Substitutions in an antibody Fv modelled against a Desulfobacter LSM domain

The surface covered by the binder was a patch of β-strands and adjoining loops on an LSM domain-containing protein from Desulfobacter, with hydrophobic, polar and charged side chains lying close together. No experimental measurements were used: all structures and binding effects were computational predictions.

Target: MTESKNIKNRIVRIKLTDGTQINGRINIFGYNRLSDLIMDRSNDFLVITEAILYKTDMENTVKHETIFLGKRYIVWAAPESGQK

Starting Fv: VH: DVQLQESGPSLVKPSQTLSLTCSVTGDGSKKFTWSWIRKFPGNRLEYMGYVKKDGSTYYNPSLKSRISITRDTSKNQYYLDLNSVTTEDTATYYCANRYGLYWGQGTLVTVSA VL: DIVLTQSPATLSVTPGNSVSLSCRASQSISFYLHWYQQKSHESPRLLIKFGFDRNSGIPSRFSGSGSGTDFTLSINSVETEDFGMYFCQQADGNPFTFGGGTKLEIK

This is the structural model for those sequences.
Amino acid sequence: MTESKNIKNRIVRIKLTDGTQINGRINIFGYNRLSDLIMDRSNDFLVITEAILYKTDMENTVKHETIFLGKRYIVWAAPESGQK
Amino acid sequence: DVQLQESGPSLVKPSQTLSLTCSVTGDGSKKFTWSWIRKFPGNRLEYMGYVKKDGSTYYNPSLKSRISITRDTSKNQYYLDLNSVTTEDTATYYCANRYGLYWGQGTLVTVSA
Amino acid sequence: DIVLTQSPATLSVTPGNSVSLSCRASQSISFYLHWYQQKSHESPRLLIKFGFDRNSGIPSRFSGSGSGTDFTLSINSVETEDFGMYFCQQADGNPFTFGGGTKLEIK
Repeated sequence: MTESKNIKNRIVRIKLTDGTQINGRINIFGYNRLSDLIMDRSNDFLVITEAILYKTDMENTVKHETIFLGKRYIVWAAPESGQK
Repeated sequence: DVQLQESGPSLVKPSQTLSLTCSVTGDGSKKFTWSWIRKFPGNRLEYMGYVKKDGSTYYNPSLKSRISITRDTSKNQYYLDLNSVTTEDTATYYCANRYGLYWGQGTLVTVSA
Repeated sequence: DIVLTQSPATLSVTPGNSVSLSCRASQSISFYLHWYQQKSHESPRLLIKFGFDRNSGIPSRFSGSGSGTDFTLSINSVETEDFGMYFCQQADGNPFTFGGGTKLEIK
């Protein structure tokens, strides 16, 4: 067992207000569903790992190991098909 | 709206240089990184290389000594030169942006004596 | 070079049925995988970008899933215009590489 045993990952796609899309992973440990974490008003940020940020032309695609995303900038978020 | 058109010879003799042009039109087209991709008989696709907005290039190591990709920004044209061709270079050649959003229609180039 | 292995090589299907096409990478490529359709005498058409983001104008019957090494393109209720070649392509490392393709044909 490791310190990271508290892991419940979800693969997500997120659209931001500036048109940026993000693919990445969110650990929802402590929540039943991704939506519960996103709707939790006690935390203003999402921690997204293995993040890939891109716009529709994909020319300036950027990879980050970890980002802290302000929830207020999210237009929509969707888990990968088959996840909850 | 971005459009690409390949042009050049359809037949090249072995040991010659294959030279192709990609002509690009449409708003915003100057921001893209443009690439050349070829499809061999038997449906094998090979990414040949690209040229960035600033003129810097990447070439597939398999082609490194034979390939040159250049651009003429004033004409919005992108060029492929492949030196010392053999019959194994027979393929359909495409220009495309780096990530494959836009493709030309392709041009078949046959290398034959 | 990162090798992409597509399976099956050929998939025969009756229109109206659903299919899944597989692409497996020789090493993790995170979400850096694109799916293309290529019909006879046409150029490739980008269907799915970054594993599961459907490109603009692509019908919702096309969907992508997976990350890391194992990726799937799903086509629900195949239509007659869907027959042709399907290629996966990784964009994680240079040179970018393509799978060998899956031919989707009428049964």

Binder residues are marked HC (heavy chain) or LC (light chain), and unmarked residues belong to the target. Numbering runs sequentially along each chain, not by an antibody scheme. Each variant was built on the baseline, the best design up to that point, and compared with it.

1. With HC Lys31→His + LC Asp92→Glu introduced, predicted affinity held steady. In CDR-H1, HC His31 traded the lysine's packing and salt bridge with Asp57 for a hydrogen bond. In CDR-L3, the longer LC Glu92 preserved the salt bridge to Lys63. Both positions still offered a suitable polar partner, which may explain the tie. The baseline stayed.

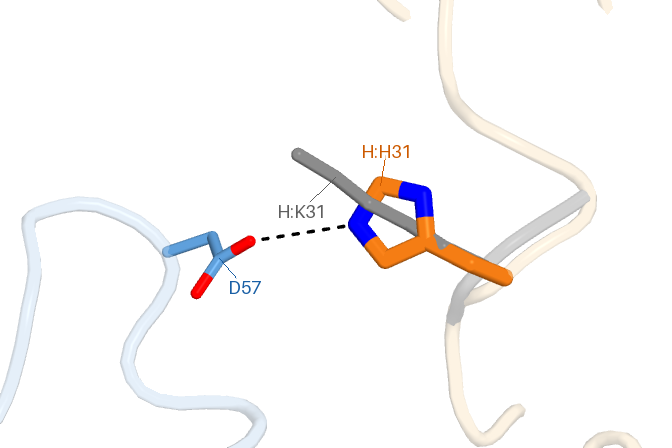
HC Lys31→His beside Asp57, with the old side chain in gray, the new one in orange and the target in blue. Each close-up shows one of several predicted models, with close polar atoms joined by dashes; some don't hold up in repeat predictions, and the text doesn't count them.

2. The HC Phe32→Leu + HC Tyr99→Leu + LC Tyr32→His change seemed to hurt predicted binding. The original rings had packed against Asp57 and Glu59 (HC 32), Met58 (HC 99), and Ile52 and Lys63 (LC 32). The variant could not be placed reliably on the target, so its contacts were unknown. Shrinking all these side chains at once may have removed too much packing, and the set was dropped.

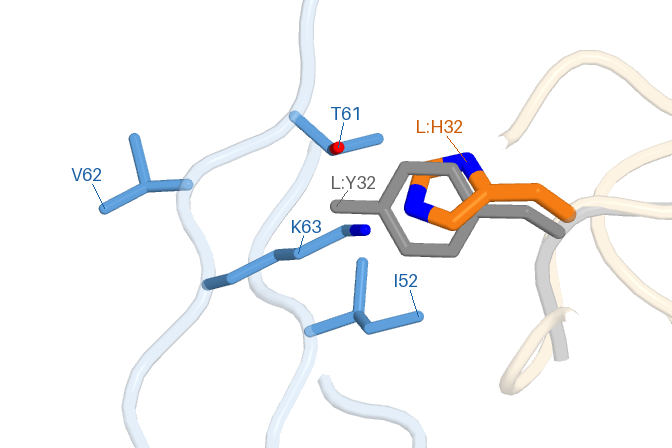
LC Tyr32→His with Ile52, Thr61, Val62 and Lys63.

3. The binder carrying HC Tyr99→Phe matched the baseline in modelled binding. This CDR-H3 ring lay against Met58 with or without its hydroxyl, suggesting that the hydroxyl added little. The tyrosine was retained.

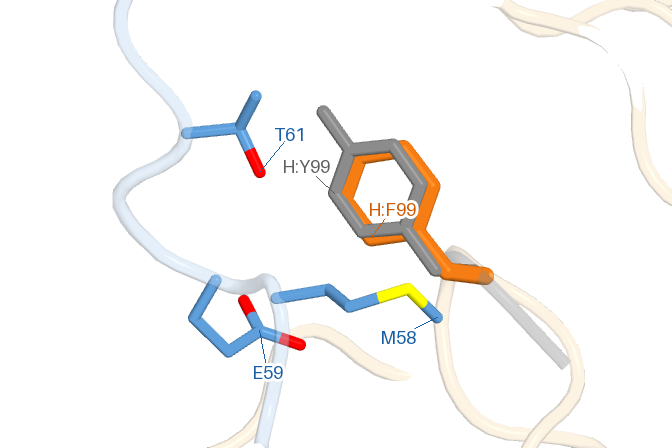
HC Tyr99→Phe with Met58, Glu59 and Thr61.

4. For LC Phe50→Ser, the computed verdict was severe impairment. In CDR-L2, the phenylalanine had nestled among Ile52, Tyr54, Met58 and Thr61 while its backbone hydrogen-bonded to Asn23. No dependable binding mode emerged with serine, which was presumably too small and polar to fill this largely hydrophobic site. It was rejected.

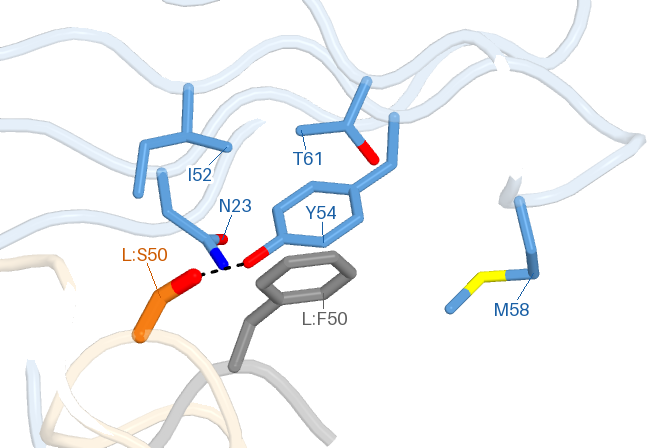
LC Phe50→Ser with Asn23, Ile52, Tyr54, Met58 and Thr61.

5. The predicted outcome of HC Asn97→Val + LC Phe50→Leu + LC Phe52→Ile was a much less stable complex. HC Asn97 had only grazed Asp57 and Glu59, whereas LC Phe52 had covered Ile11, Val12, Arg13 and Asn23. The variant's placement was uncertain. Given variant 4, losing the LC Phe50 ring was a plausible cause, though not an isolated one. Nothing was kept.

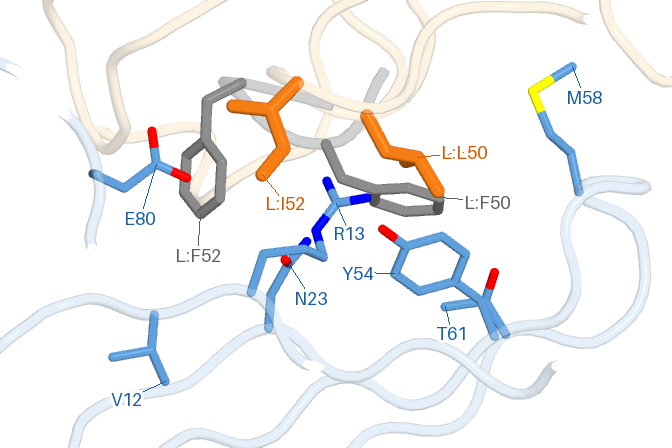
LC Phe50→Leu + LC Phe52→Ile with Val12, Arg13, Asn23, Tyr54 and Met58.

6. With HC Arg98→Glu + HC Leu101→Tyr + LC Asp53→Phe introduced, predicted affinity fell sharply. HC Arg98 had sat at the edge of Glu59, HC Leu101 had packed on Asp57 and Met58, and LC Asp53 had hydrogen-bonded to Gln21 and Tyr54. The model gave no trustworthy arrangement. An added negative charge near an acidic loop, extra bulk and lost hydrogen bonds could each have contributed. The baseline stood.

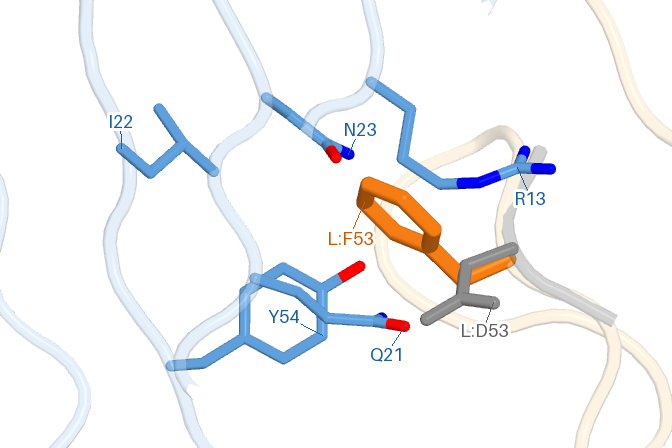
LC Asp53→Phe, laid onto the earlier design's pose, with Arg13, Gln21, Asn23 and Tyr54.

7. The LC Ser30→His + LC His34→Lys change appeared to hurt modelled binding badly. Both CDR-L1 residues had been marginal, LC Ser30 brushing Glu50 and Ile52 and LC His34 brushing Met58. Such light contacts did not explain why the variant lacked a reliable fit, although burying a lysine near the methionine could have been costly. Both were discarded.

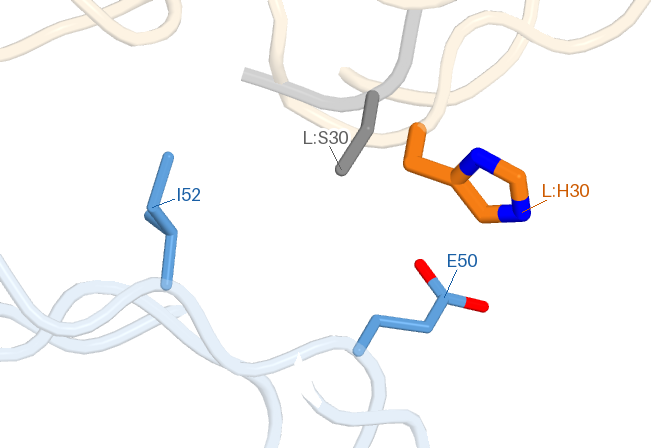
LC Ser30→His with Glu50 and Ile52.

8. The binder carrying LC Phe31→Leu + LC Asp53→Thr was predicted to outperform the baseline. LC Leu31 stayed on Ile11, gave up Gly24 and Ile52, and reached Asn23. LC Thr53 kept the packing on Arg13 and the hydrogen bond to Tyr54, while its other bond moved from Gln21 to Asn23. Elsewhere, LC Asp92 gained a backbone hydrogen bond to Lys63 and LC Ser67 lost its bond to Arg25. A closer fit around Asn23 may have helped, but neither substitution could be credited alone. The pair entered the baseline.

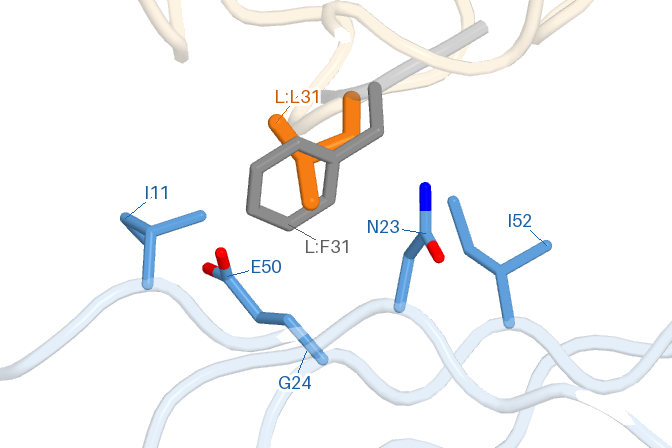
LC Phe31→Leu with Ile11, Asn23, Gly24 and Ile52.

9. For LC His34→Leu, the computed verdict was improvement. Like the histidine, the leucine made only glancing contact with Met58, but HC Tyr99 now reached Thr61 and LC Leu31 reached Gly24. The benefit was probably indirect, with a nonpolar residue helping the neighbouring loops settle. It was carried forward.

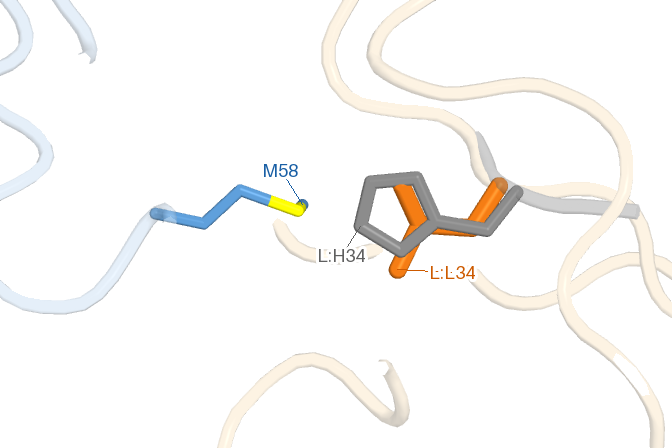
LC His34→Leu with Met58.

10. The predicted outcome of LC Tyr32→Arg + LC Phe50→His was strong destabilization of the complex. Both original rings had rested on Ile52, and the variant found no convincing position. Histidine was perhaps too polar for the LC Phe50 site, and arginine would have brought positive charge close to Lys63. Neither was adopted.

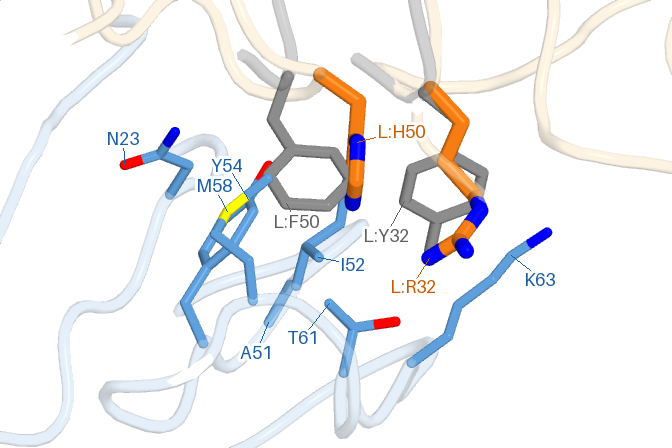
LC Phe50→His + LC Tyr32→Arg with Ile52, Tyr54, Met58, Thr61 and Lys63.

11. With LC Phe52→Arg introduced, predicted affinity fell. The arginine formed a salt bridge with Glu80 and still touched Ile11 and Arg13, but it left Val12 and Asn23, and LC Thr53 lost its packing on Arg13. The new ion pair apparently did not repay placing a charge on a partly hydrophobic patch beside another arginine. The baseline was unchanged.

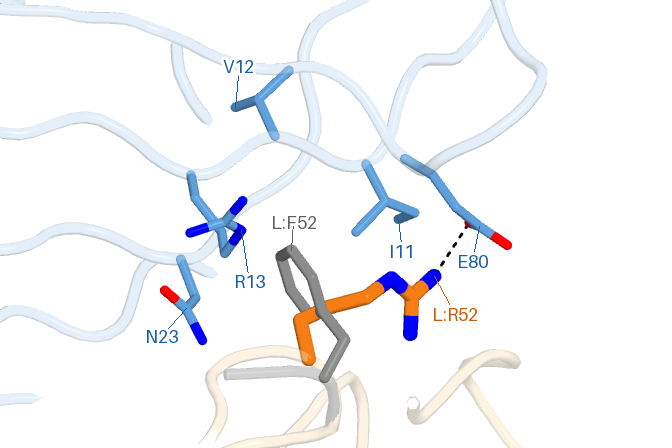
LC Phe52→Arg with Ile11, Val12, Arg13, Asn23 and Glu80.

12. The LC Phe52→Ala + LC Thr53→Tyr change seemed to weaken modelled binding. LC Ala52 contacted only Arg13, leaving Ile11 and Asn23. LC Tyr53 spread over Arg13, Gln21, Tyr54 and Trp76, and exchanged the threonine's hydrogen bonds for bonds to the backbone of Ile14 and Ile22. The binder shifted, and HC Thr33 lost its hydrogen bonds to Glu59, although HC Arg98 gained a salt bridge there. The tyrosine's new contacts seemingly could not offset the losses, and the pair was dropped.

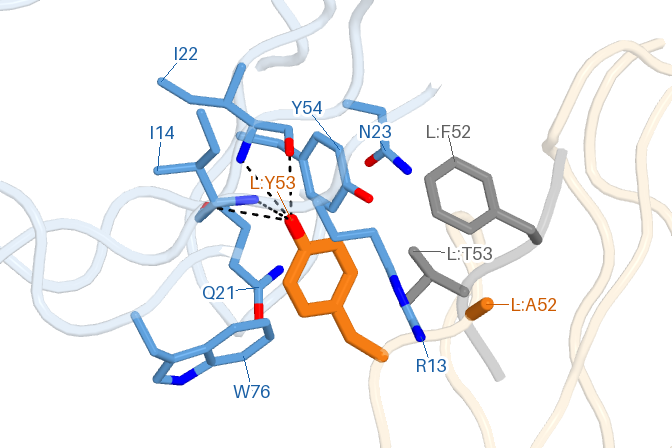
LC Thr53→Tyr + LC Phe52→Ala with Arg13, Ile14, Gln21, Ile22, Tyr54 and Trp76.

13. The binder carrying HC Tyr99→Trp + LC Tyr32→Leu surpassed the baseline in predicted binding. HC Trp99 kept the packing on Met58 and Thr61 and added a hydrogen bond to the Met58 backbone, as an indole NH can. LC Leu32 held Ile52 but released Lys63, and LC Phe50 gained packing on Asn23. The tryptophan's bond was an attractive explanation, though never tested separately. Both substitutions were kept.

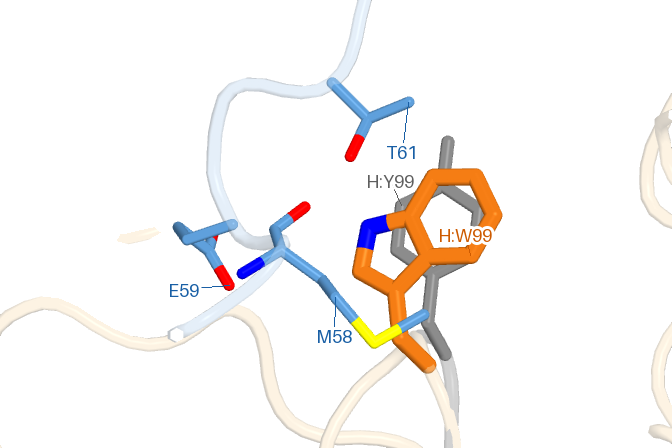
HC Tyr99→Trp with Met58, Glu59 and Thr61.

14. For HC Leu101→Gln + LC Thr53→Asp, the computed verdict was impairment. HC Gln101 stayed on Met58 and hydrogen-bonded to the Thr56 backbone, but no longer packed on Asp57. LC Asp53 added a salt bridge to Arg13 and a hydrogen bond to Gln21 while keeping those to Asn23 and Tyr54. Since the aspartate looked well matched, the polar glutamine was the likelier liability. The baseline remained.

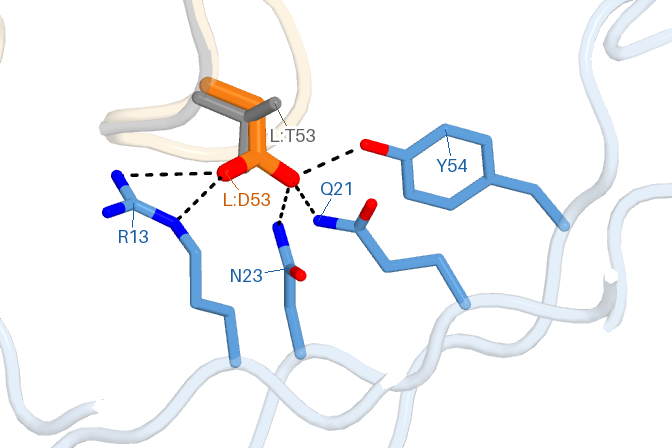
LC Thr53→Asp with Arg13, Gln21, Asn23 and Tyr54.

15. The predicted outcome of LC Leu31→Phe + LC Phe50→Gly was a far less stable complex. LC Phe31 extended the leucine's contacts to Glu50 and Ile52. LC Gly50 kept the backbone hydrogen bond to Asn23 but lost all the ring's packing, and HC Leu101 came away from Met58. In line with variant 4, the emptied site probably outweighed any gain. The pair was rejected.

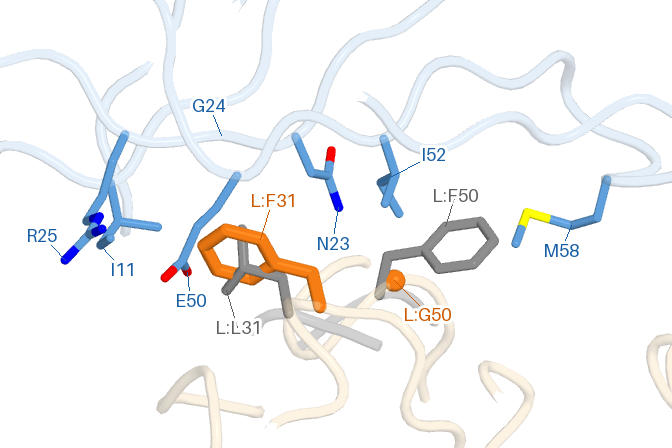
LC Leu31→Phe + LC Phe50→Gly with Ile11, Asn23, Glu50, Ile52 and Met58.

16. With HC Leu101→Asp introduced, predicted affinity dropped steeply. The leucine had packed on Asp57 and Met58, whereas the aspartate scarcely reached Met58. Lost hydrophobic contact and repulsion from Asp57 were likely reasons, which supported the suspicion about glutamine in variant 14. The leucine stayed.

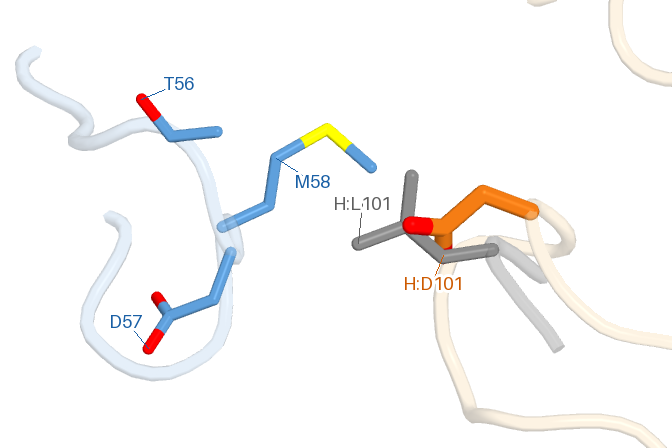
HC Leu101→Asp with Thr56, Asp57 and Met58.

17. The LC Gly51→Ala + LC Phe52→Leu + LC Thr53→Asp change seemed to help predicted binding. LC 51 made no lasting target contact in either form. LC Leu52 gave up Val12 and Glu80 but still covered Ile11, Arg13 and Asn23. LC Asp53 gained a salt bridge to Arg13 and packing on Gln21, and kept the hydrogen bonds to Asn23 and Tyr54. In the framework, LC Leu46 reached Met58 and LC Lys49 reached Tyr54. Charge pairing beside a compact hydrophobic residue may have suited these strands, though the contributions could not be separated. This became the baseline.

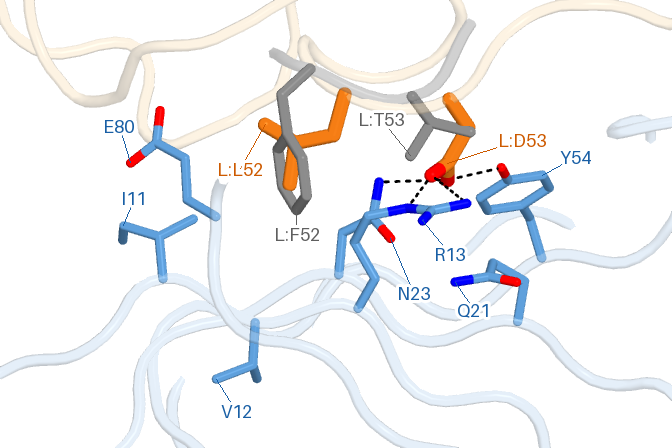
LC Phe52→Leu + LC Thr53→Asp with Ile11, Arg13, Gln21, Asn23 and Tyr54.

18. The binder carrying HC Phe32→Asp + HC Leu101→Gly + LC Leu31→Tyr fell far short of the baseline in modelled binding. Both HC positions lost their hold on the Asp57–Glu59 loop, HC Lys31 lost its salt bridge to Asp57, and HC Thr33 lost its backbone bond to Glu59. LC Tyr31 added packing on Ile52 and HC Arg98 paired with Glu59, apparently too little to compensate. None was retained.

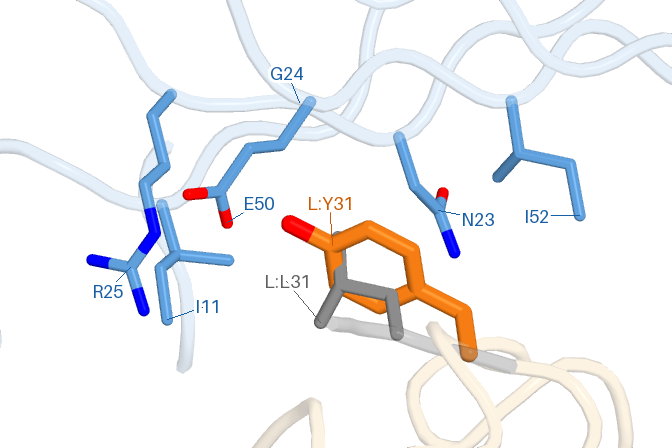
LC Leu31→Tyr with Ile11, Asn23, Gly24 and Ile52.

The best design was variant 17, which had a confidently modelled interface and was predicted to bind far better than the start. It carried HC Tyr99→Trp + LC Phe31→Leu + LC Tyr32→Leu + LC His34→Leu + LC Gly51→Ala + LC Phe52→Leu, with LC 53 back at its original aspartate.

Final Fv: VH: DVQLQESGPSLVKPSQTLSLTCSVTGDGSKKFTWSWIRKFPGNRLEYMGYVKKDGSTYYNPSLKSRISITRDTSKNQYYLDLNSVTTEDTATYYCANRWGLYWGQGTLVTVSA VL: DIVLTQSPATLSVTPGNSVSLSCRASQSISLLLLWYQQKSHESPRLLIKFALDRNSGIPSRFSGSGSGTDFTLSINSVETEDFGMYFCQQADGNPFTFGGGTKLEIK

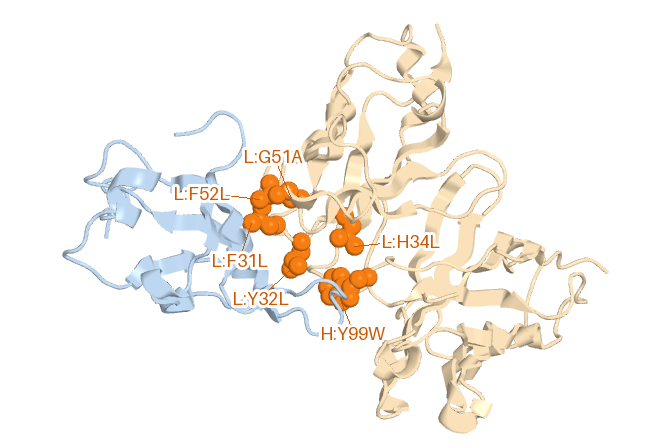
The whole final complex, with the target in pale blue, the binder in pale orange and side chains that differ from the start as orange spheres.

Overall, the predictions favored hydrophobic packing around Met58, edged by matching polar groups. LC Phe50, among Ile52, Tyr54, Met58 and Thr61, appeared central, since every variant replacing it fared far worse. The Asp57–Glu59 loop was best served by leucine at HC 101 and an aromatic ring at HC 99, with tryptophan in the best design, supported by HC Lys31, HC Phe32 and HC Thr33. Leucine was also favored at nearby LC 34.

On the strands, the favored combination placed leucines at LC 31 and LC 52 over Ile11 and Asn23, and at LC 32 against Ile52. LC 53 suited a small hydrogen-bonding residue, aspartate or threonine, facing Arg13, Asn23 and Tyr54, and an acid at LC 92 paired with Lys63. The predictions argued against shrinking LC Phe50, placing acids or other polar residues at HC 101, and putting arginine at LC 52. Large rings at LC 53 and an acid at HC 32 were also disfavored, though these were seen only alongside other substitutions.